A methionine flanked by aspartate and serine sat in one loop of the target, a lipocalin/cytosolic fatty-acid binding domain-containing protein from Agarivorans. An antibody Fv was modelled against this loop and the surface around it. Computation alone indicated whether binding rose or fell and supplied every structure; nothing was checked by measurement.

Target: MGVASSSATQLQCLGTEPFWGLDVEGGVIQYSDIDDNITMFELKEKLASINHTNRWIIQGADSKEGKITISLSKTEQCSDDMSDFAYEYDVTFAMGENAYSGCCNRIKN

Starting Fv: VH: QVQLVQSGAEVKKPGASVKVSCKAFGYNFNLNLIHWVRQAPGQGLEWVGWIMPRFGVTNYAQKFQGRVTMTRDTSISTAYMELSRLRSDDTAVYYCARLNFKYKEMKIWGQGTMVTVSS VL: DIQMTQSPSSVSASVGDRVTIACRASESIGNSLNWYQQRPGKAPQLLIYAADKLESGVPSRFSGSGSGTDFTLTINSLQPEDFATYYCQQWNKGRTTFGGGTKLEIK

Antibody residues carry the prefix HC (heavy chain) or LC (light chain) and are numbered sequentially along each chain; unprefixed residues belong to the target. The methionine, M82, initially lay against HC L33, HC W50, HC F101 and LC W91. Each variant was compared with the parent sequence, the best design up to that point.

## Variant 1

HC F55→Y + HC K104→R scored below the parent sequence. In CDR-H2, tyrosine kept the packing against Q12, L14, Y87 and N105 and added a hydrogen bond to the Q12 backbone. In CDR-H3, arginine preserved lysine's salt bridge to E17 but not its packing. Neither mutation could be blamed separately.

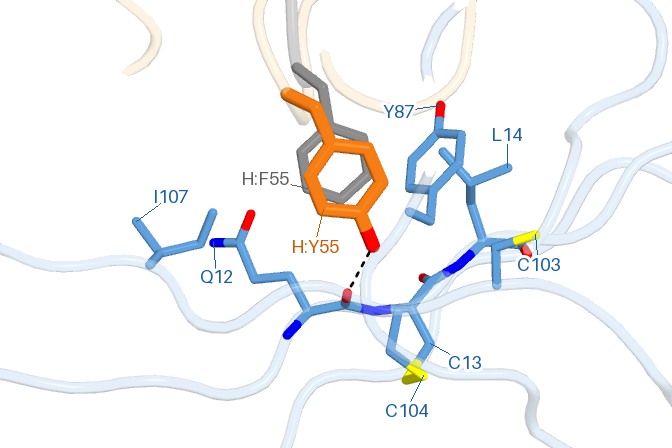
HC F55→Y near Q12, L14 and Y87, with the old side chain gray, the new one orange and target residues blue. Here and below, any dashes link polar atoms that lie close in one sampled model; a bond that most other predictions lack is treated as absent in the text.

## Variant 2

HC N32→I + HC F55→I was a poorer predicted binder. The CDR-H1 isoleucine only grazed I34. At HC 55, isoleucine retained L14 and Y87 but lost Q12 and N105, perhaps because its short, branched side chain lacked the reach. HC N28 also lost its hydrogen bond to D36.

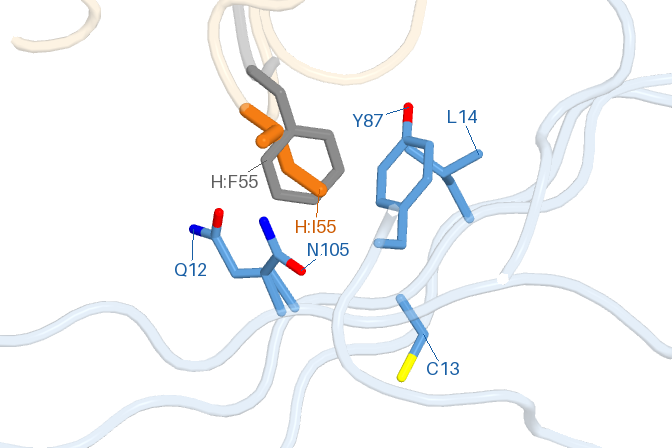
HC F55→I beside Q12, L14, Y87 and N105.

## Variant 3

HC R54→G was predicted to diminish binding. This CDR-H2 arginine had rested against L14 and formed a salt bridge with D23, whereas glycine merely brushed Q12. Made alone, the mutation showed that the arginine mattered, probably through both charge and packing.

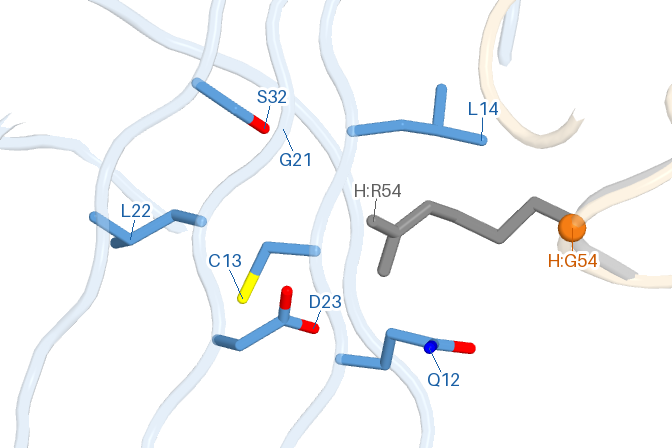
HC R54→G with Q12, L14 and D23.

## Variant 4

LC K93→R + LC G94→M scored far below the parent sequence. Both original CDR-L3 residues had lightly touched D81 and M82. The variant could not be placed reliably on the target, so its contacts offered no explanation.

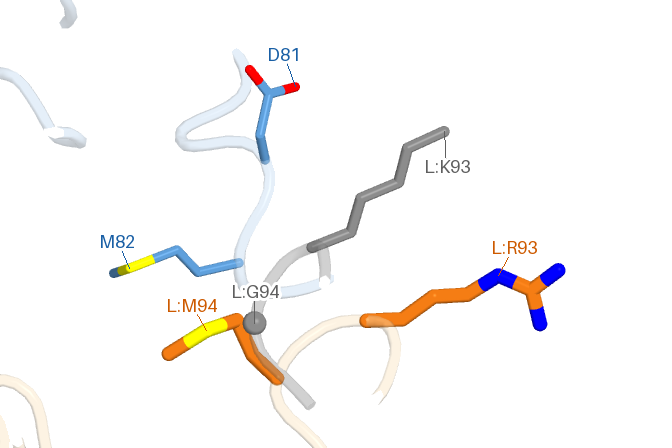
LC K93→R + LC G94→M near D81 and M82.

## Variant 5

HC W50→Y + LC G94→L was a much poorer predicted binder, with no dependable model of the complex. The broad CDR-H2 tryptophan had covered M82 and S83. Shrinking that ring, or replacing a small, flexible glycine nearby, may have disturbed the fit around the methionine.

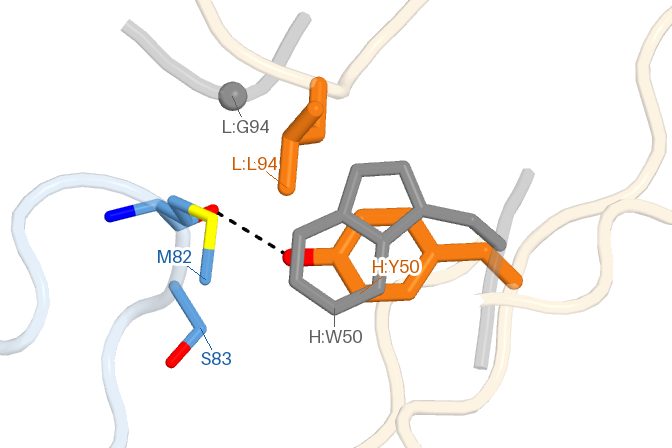
HC W50→Y + LC G94→L beside M82 and S83.

## Variant 6

HC L31→M + HC K104→A scored above the parent sequence and replaced it. The CDR-H1 methionine kept leucine's contact with F19 but not S32, and alanine gave up the E17 salt bridge. Although HC R54 gained a hydrogen bond to the C13 backbone, the contacts did not readily explain the improvement.

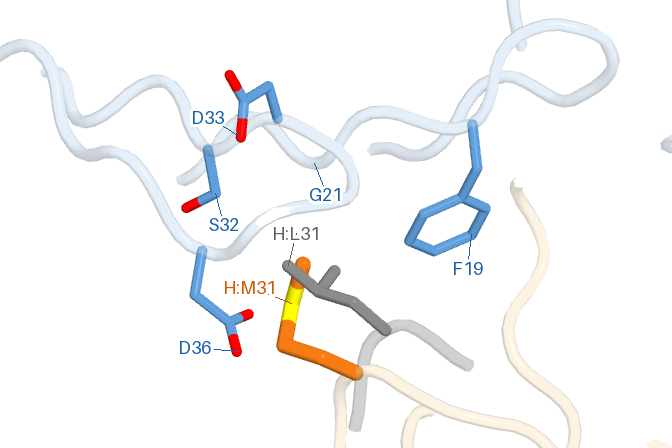
HC L31→M near F19, G21 and S32.

## Variant 7

HC F55→S + LC G94→Y was predicted to diminish binding greatly, and its placement was uncertain. Serine removed the ring that had lain against L14, Y87 and their neighbours, while tyrosine added bulk near D81 and M82. Lost packing, crowding or both could have been responsible.

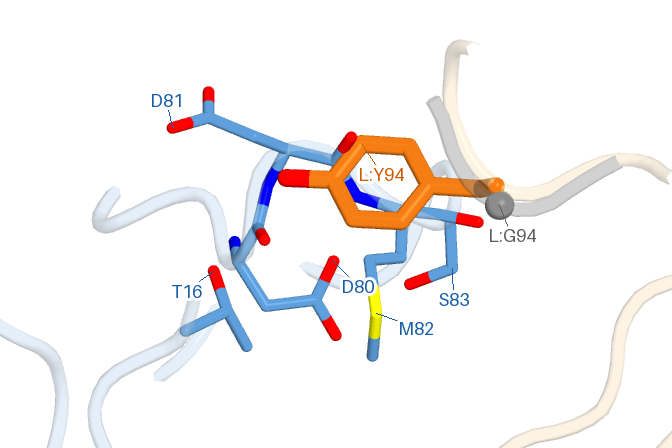
LC G94→Y, overlaid on the earlier design's pose, near D81, M82 and S83.

## Variant 8

HC N30→L + HC A104→K was a better predicted binder and became the parent sequence. Restoring lysine recovered the salt bridge to E17. In CDR-H1, leucine grazed F19 where asparagine had made no lasting contact, and HC M31 reached W20. The charge pair plausibly helped, although it was not tested alone.

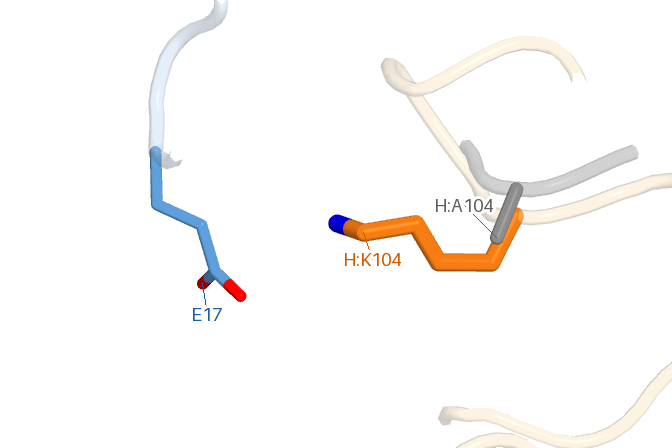
HC A104→K opposite E17.

## Variant 9

HC R54→T + HC F101→Y scored far below the parent sequence. Threonine met Q12 but lost L14 and the D23 salt bridge. The CDR-H3 tyrosine kept F19 but lost M82, suggesting that a hydroxyl was ill suited to this nonpolar patch. Either loss could have contributed.

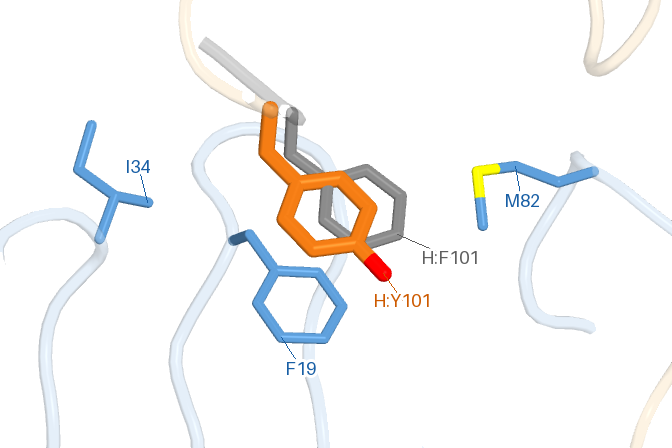
HC F101→Y among F19, I34 and M82.

## Variant 10

HC N59→I + LC W91→Y was a far poorer predicted binder. The CDR-H2 isoleucine leaned against S83 but, lacking an amide side chain, could not keep asparagine's hydrogen bond to the M82 backbone. The smaller CDR-L3 ring scarcely reached M82. Both mutations thus appeared to loosen the hold on the same residue.

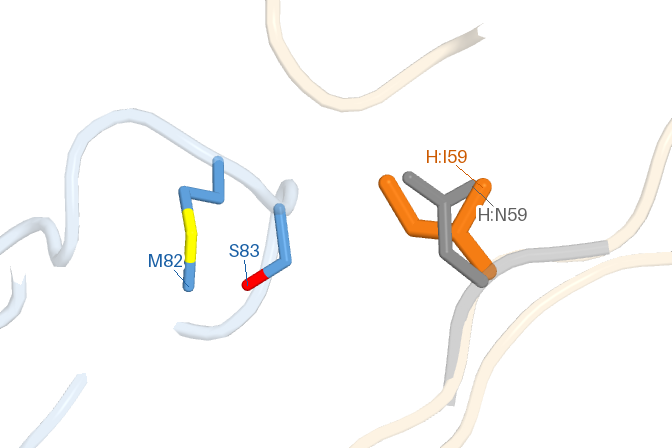
HC N59→I beside M82 and S83.

## Variant 11

HC F55→M + LC N92→V was predicted to boost binding, and both mutations were carried forward. Methionine made a smaller footprint but retained Q12, L14 and Y87, while HC R54 regained its bond to the C13 backbone. A flexible neighbour may have let the arginine settle. LC 92, in CDR-L3, made no persistent contact before or after, though an indirect contribution remained possible.

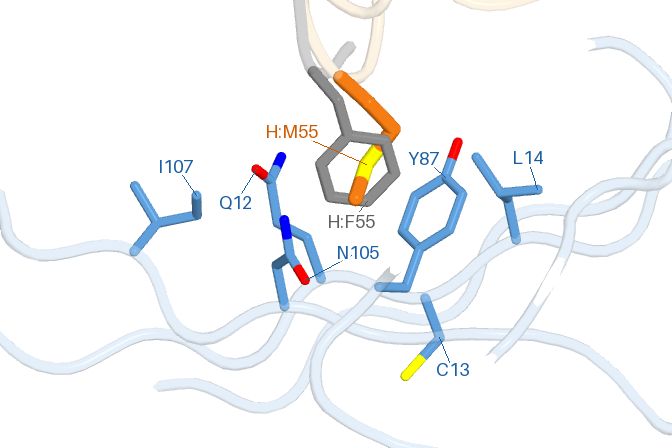
HC F55→M with Q12, L14, Y87 and N105.

## Variant 12

LC E55→D scored about level with the parent sequence and was not retained. It shortened a CDR-L2 side chain without altering its charge, and neither residue engaged the target steadily.

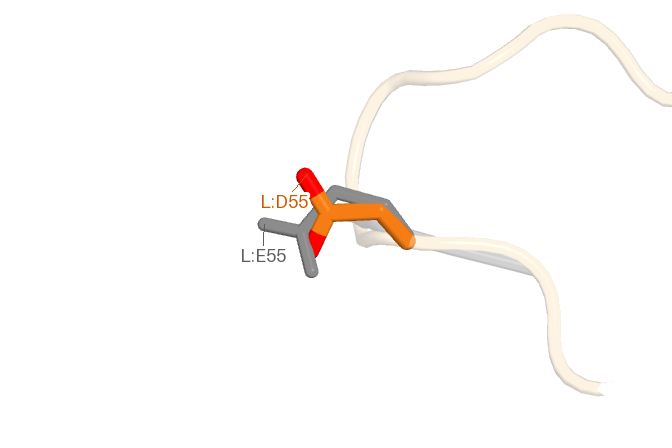
LC E55→D, with no target residue close enough to draw.

## Variant 13

HC R54→V + HC K102→W was predicted to diminish binding sharply, and no reliable complex emerged. Arginine had bonded to D23 and the backbones of C13 and L22, while the CDR-H3 lysine had lain against I34 and paired with D35. Removing two positive charges facing an acidic surface was a likely cause.

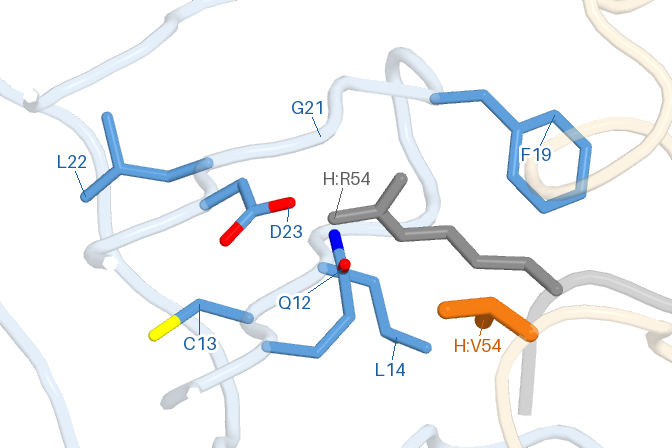
HC R54→V near C13, L22 and D23.

## Variant 14

HC V57→T left predicted binding essentially unchanged, so valine stayed at this CDR-H2 position. Similar in shape, threonine kept the contact with F85 and exchanged packing against Y87 for a hydrogen bond to it, apparently an even trade.

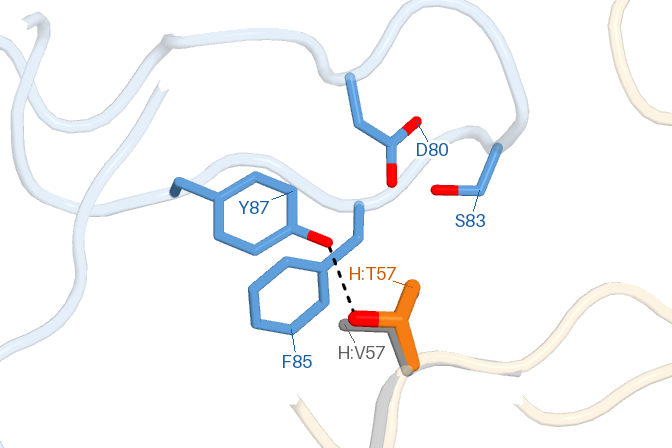
HC V57→T beside F85 and Y87.

## Variant 15

HC M55→Y + HC K102→H scored far below the parent sequence. Tyrosine packed more widely and bonded to the Q12 and C13 backbones, but HC R54 lost its own bond to C13. Histidine, shorter than lysine and mostly uncharged, kept I34 but lost the D35 salt bridge. These losses may have outweighed the new bonds.

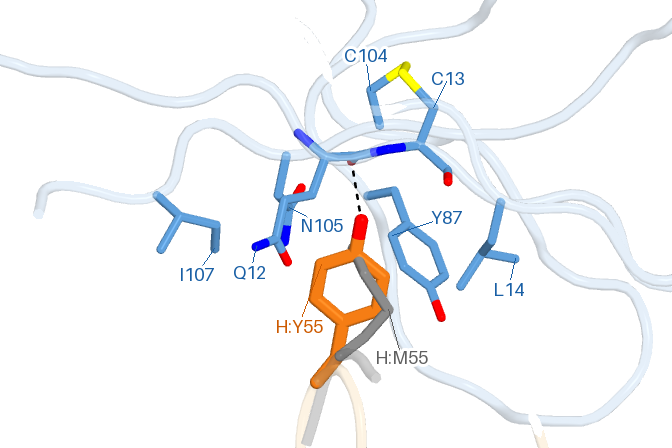
HC M55→Y with Q12, C13, L14 and Y87.

## Variant 16

HC M55→Y + HC F101→M was a much poorer predicted binder. Tyrosine again bonded to the Q12 and C13 backbones as HC R54 lost contact with C13, F19 and G21, suggesting competition between the neighbours. Methionine at HC 101 kept F19 and M82 but lost I34, another possible cost.

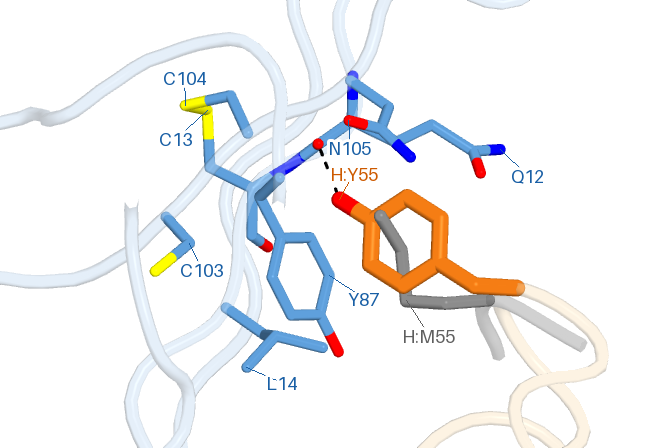
HC M55→Y near Q12, C13, Y87 and N105.

## Variant 17

HC L30→K + HC R54→H was predicted to diminish binding greatly. Lysine skimmed Q12 and D23 instead of F19. Histidine hydrogen-bonded to D23 but reproduced neither the salt bridge nor the backbone bonds, probably for want of arginine's length and charge. HC K102 also let go of I34 and D35.

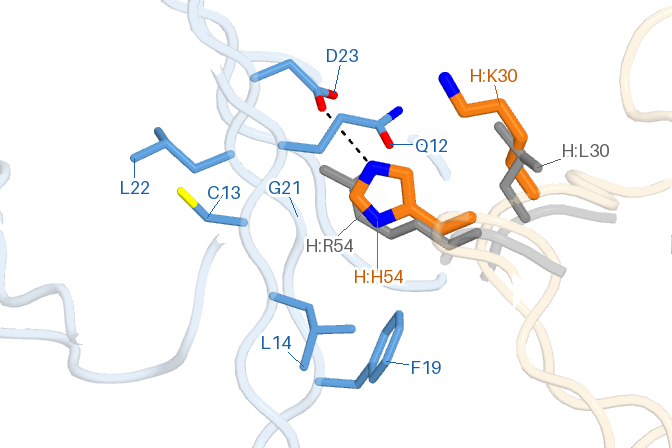
HC L30→K + HC R54→H near Q12, F19 and D23.

## Variant 18

HC L99→F scored above the parent sequence and was kept. Neither side chain at this CDR-H3 position made sustained contact with the target, and HC R54 lost its packing against F19, so the contacts did not explain the gain. The larger ring may have supported the loop from within.

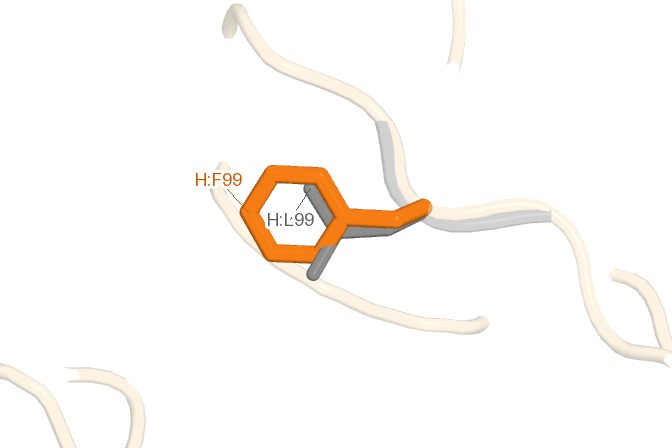
HC L99→F, with no target residue near enough to show.

## The resulting design

Variant 18 was the best design and a far better predicted binder than the starting Fv. It carried HC N30→L + HC L31→M + HC F55→M + HC L99→F + LC N92→V.

Final Fv: VH: QVQLVQSGAEVKKPGASVKVSCKAFGYNFLMNLIHWVRQAPGQGLEWVGWIMPRMGVTNYAQKFQGRVTMTRDTSISTAYMELSRLRSDDTAVYYCARFNFKYKEMKIWGQGTMVTVSS VL: DIQMTQSPSSVSASVGDRVTIACRASESIGNSLNWYQQRPGKAPQLLIYAADKLESGVPSRFSGSGSGTDFTLTINSLQPEDFATYYCQQWVKGRTTFGGGTKLEIK

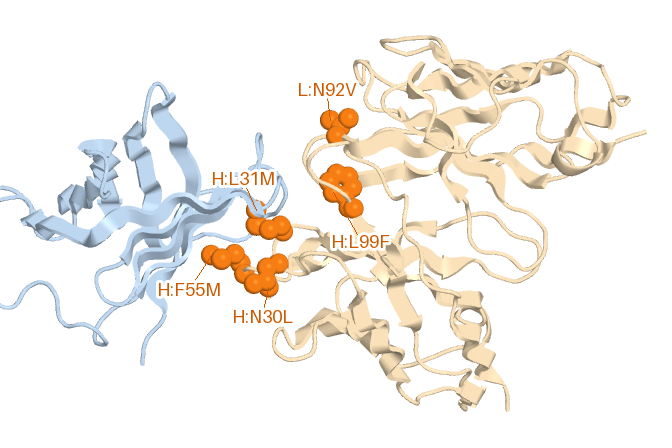
The final complex, with the target pale blue, the binder pale orange and side chains that differ from the start as orange spheres.

The predictions favored a nonpolar enclosure for M82, built from HC L33, HC W50, HC F101 and LC W91, with the amide of HC N59 bonding to the M82 backbone. They also favored long, positive side chains opposite the acidic residues: HC R54 at D23, HC K102 at D35 and, less decisively, HC K104 at E17. Of these, only HC R54 was tested alone.

Flexible nonpolar side chains appeared to suit the remaining patches, with HC M31 against F19 and HC M55 against L14 and Y87, although both arrived with other mutations. Phenylalanine was preferred to leucine at HC 99, and HC 57 accepted valine or threonine.

The predictions disfavored every variant that replaced HC R54, put tyrosine at HC 55, enlarged LC G94 or altered the aromatic rings around M82, though nearly all of that evidence came from paired mutations. Keeping the M82 enclosure and the arginine's bonds intact appeared to count for more than adding hydrogen bonds.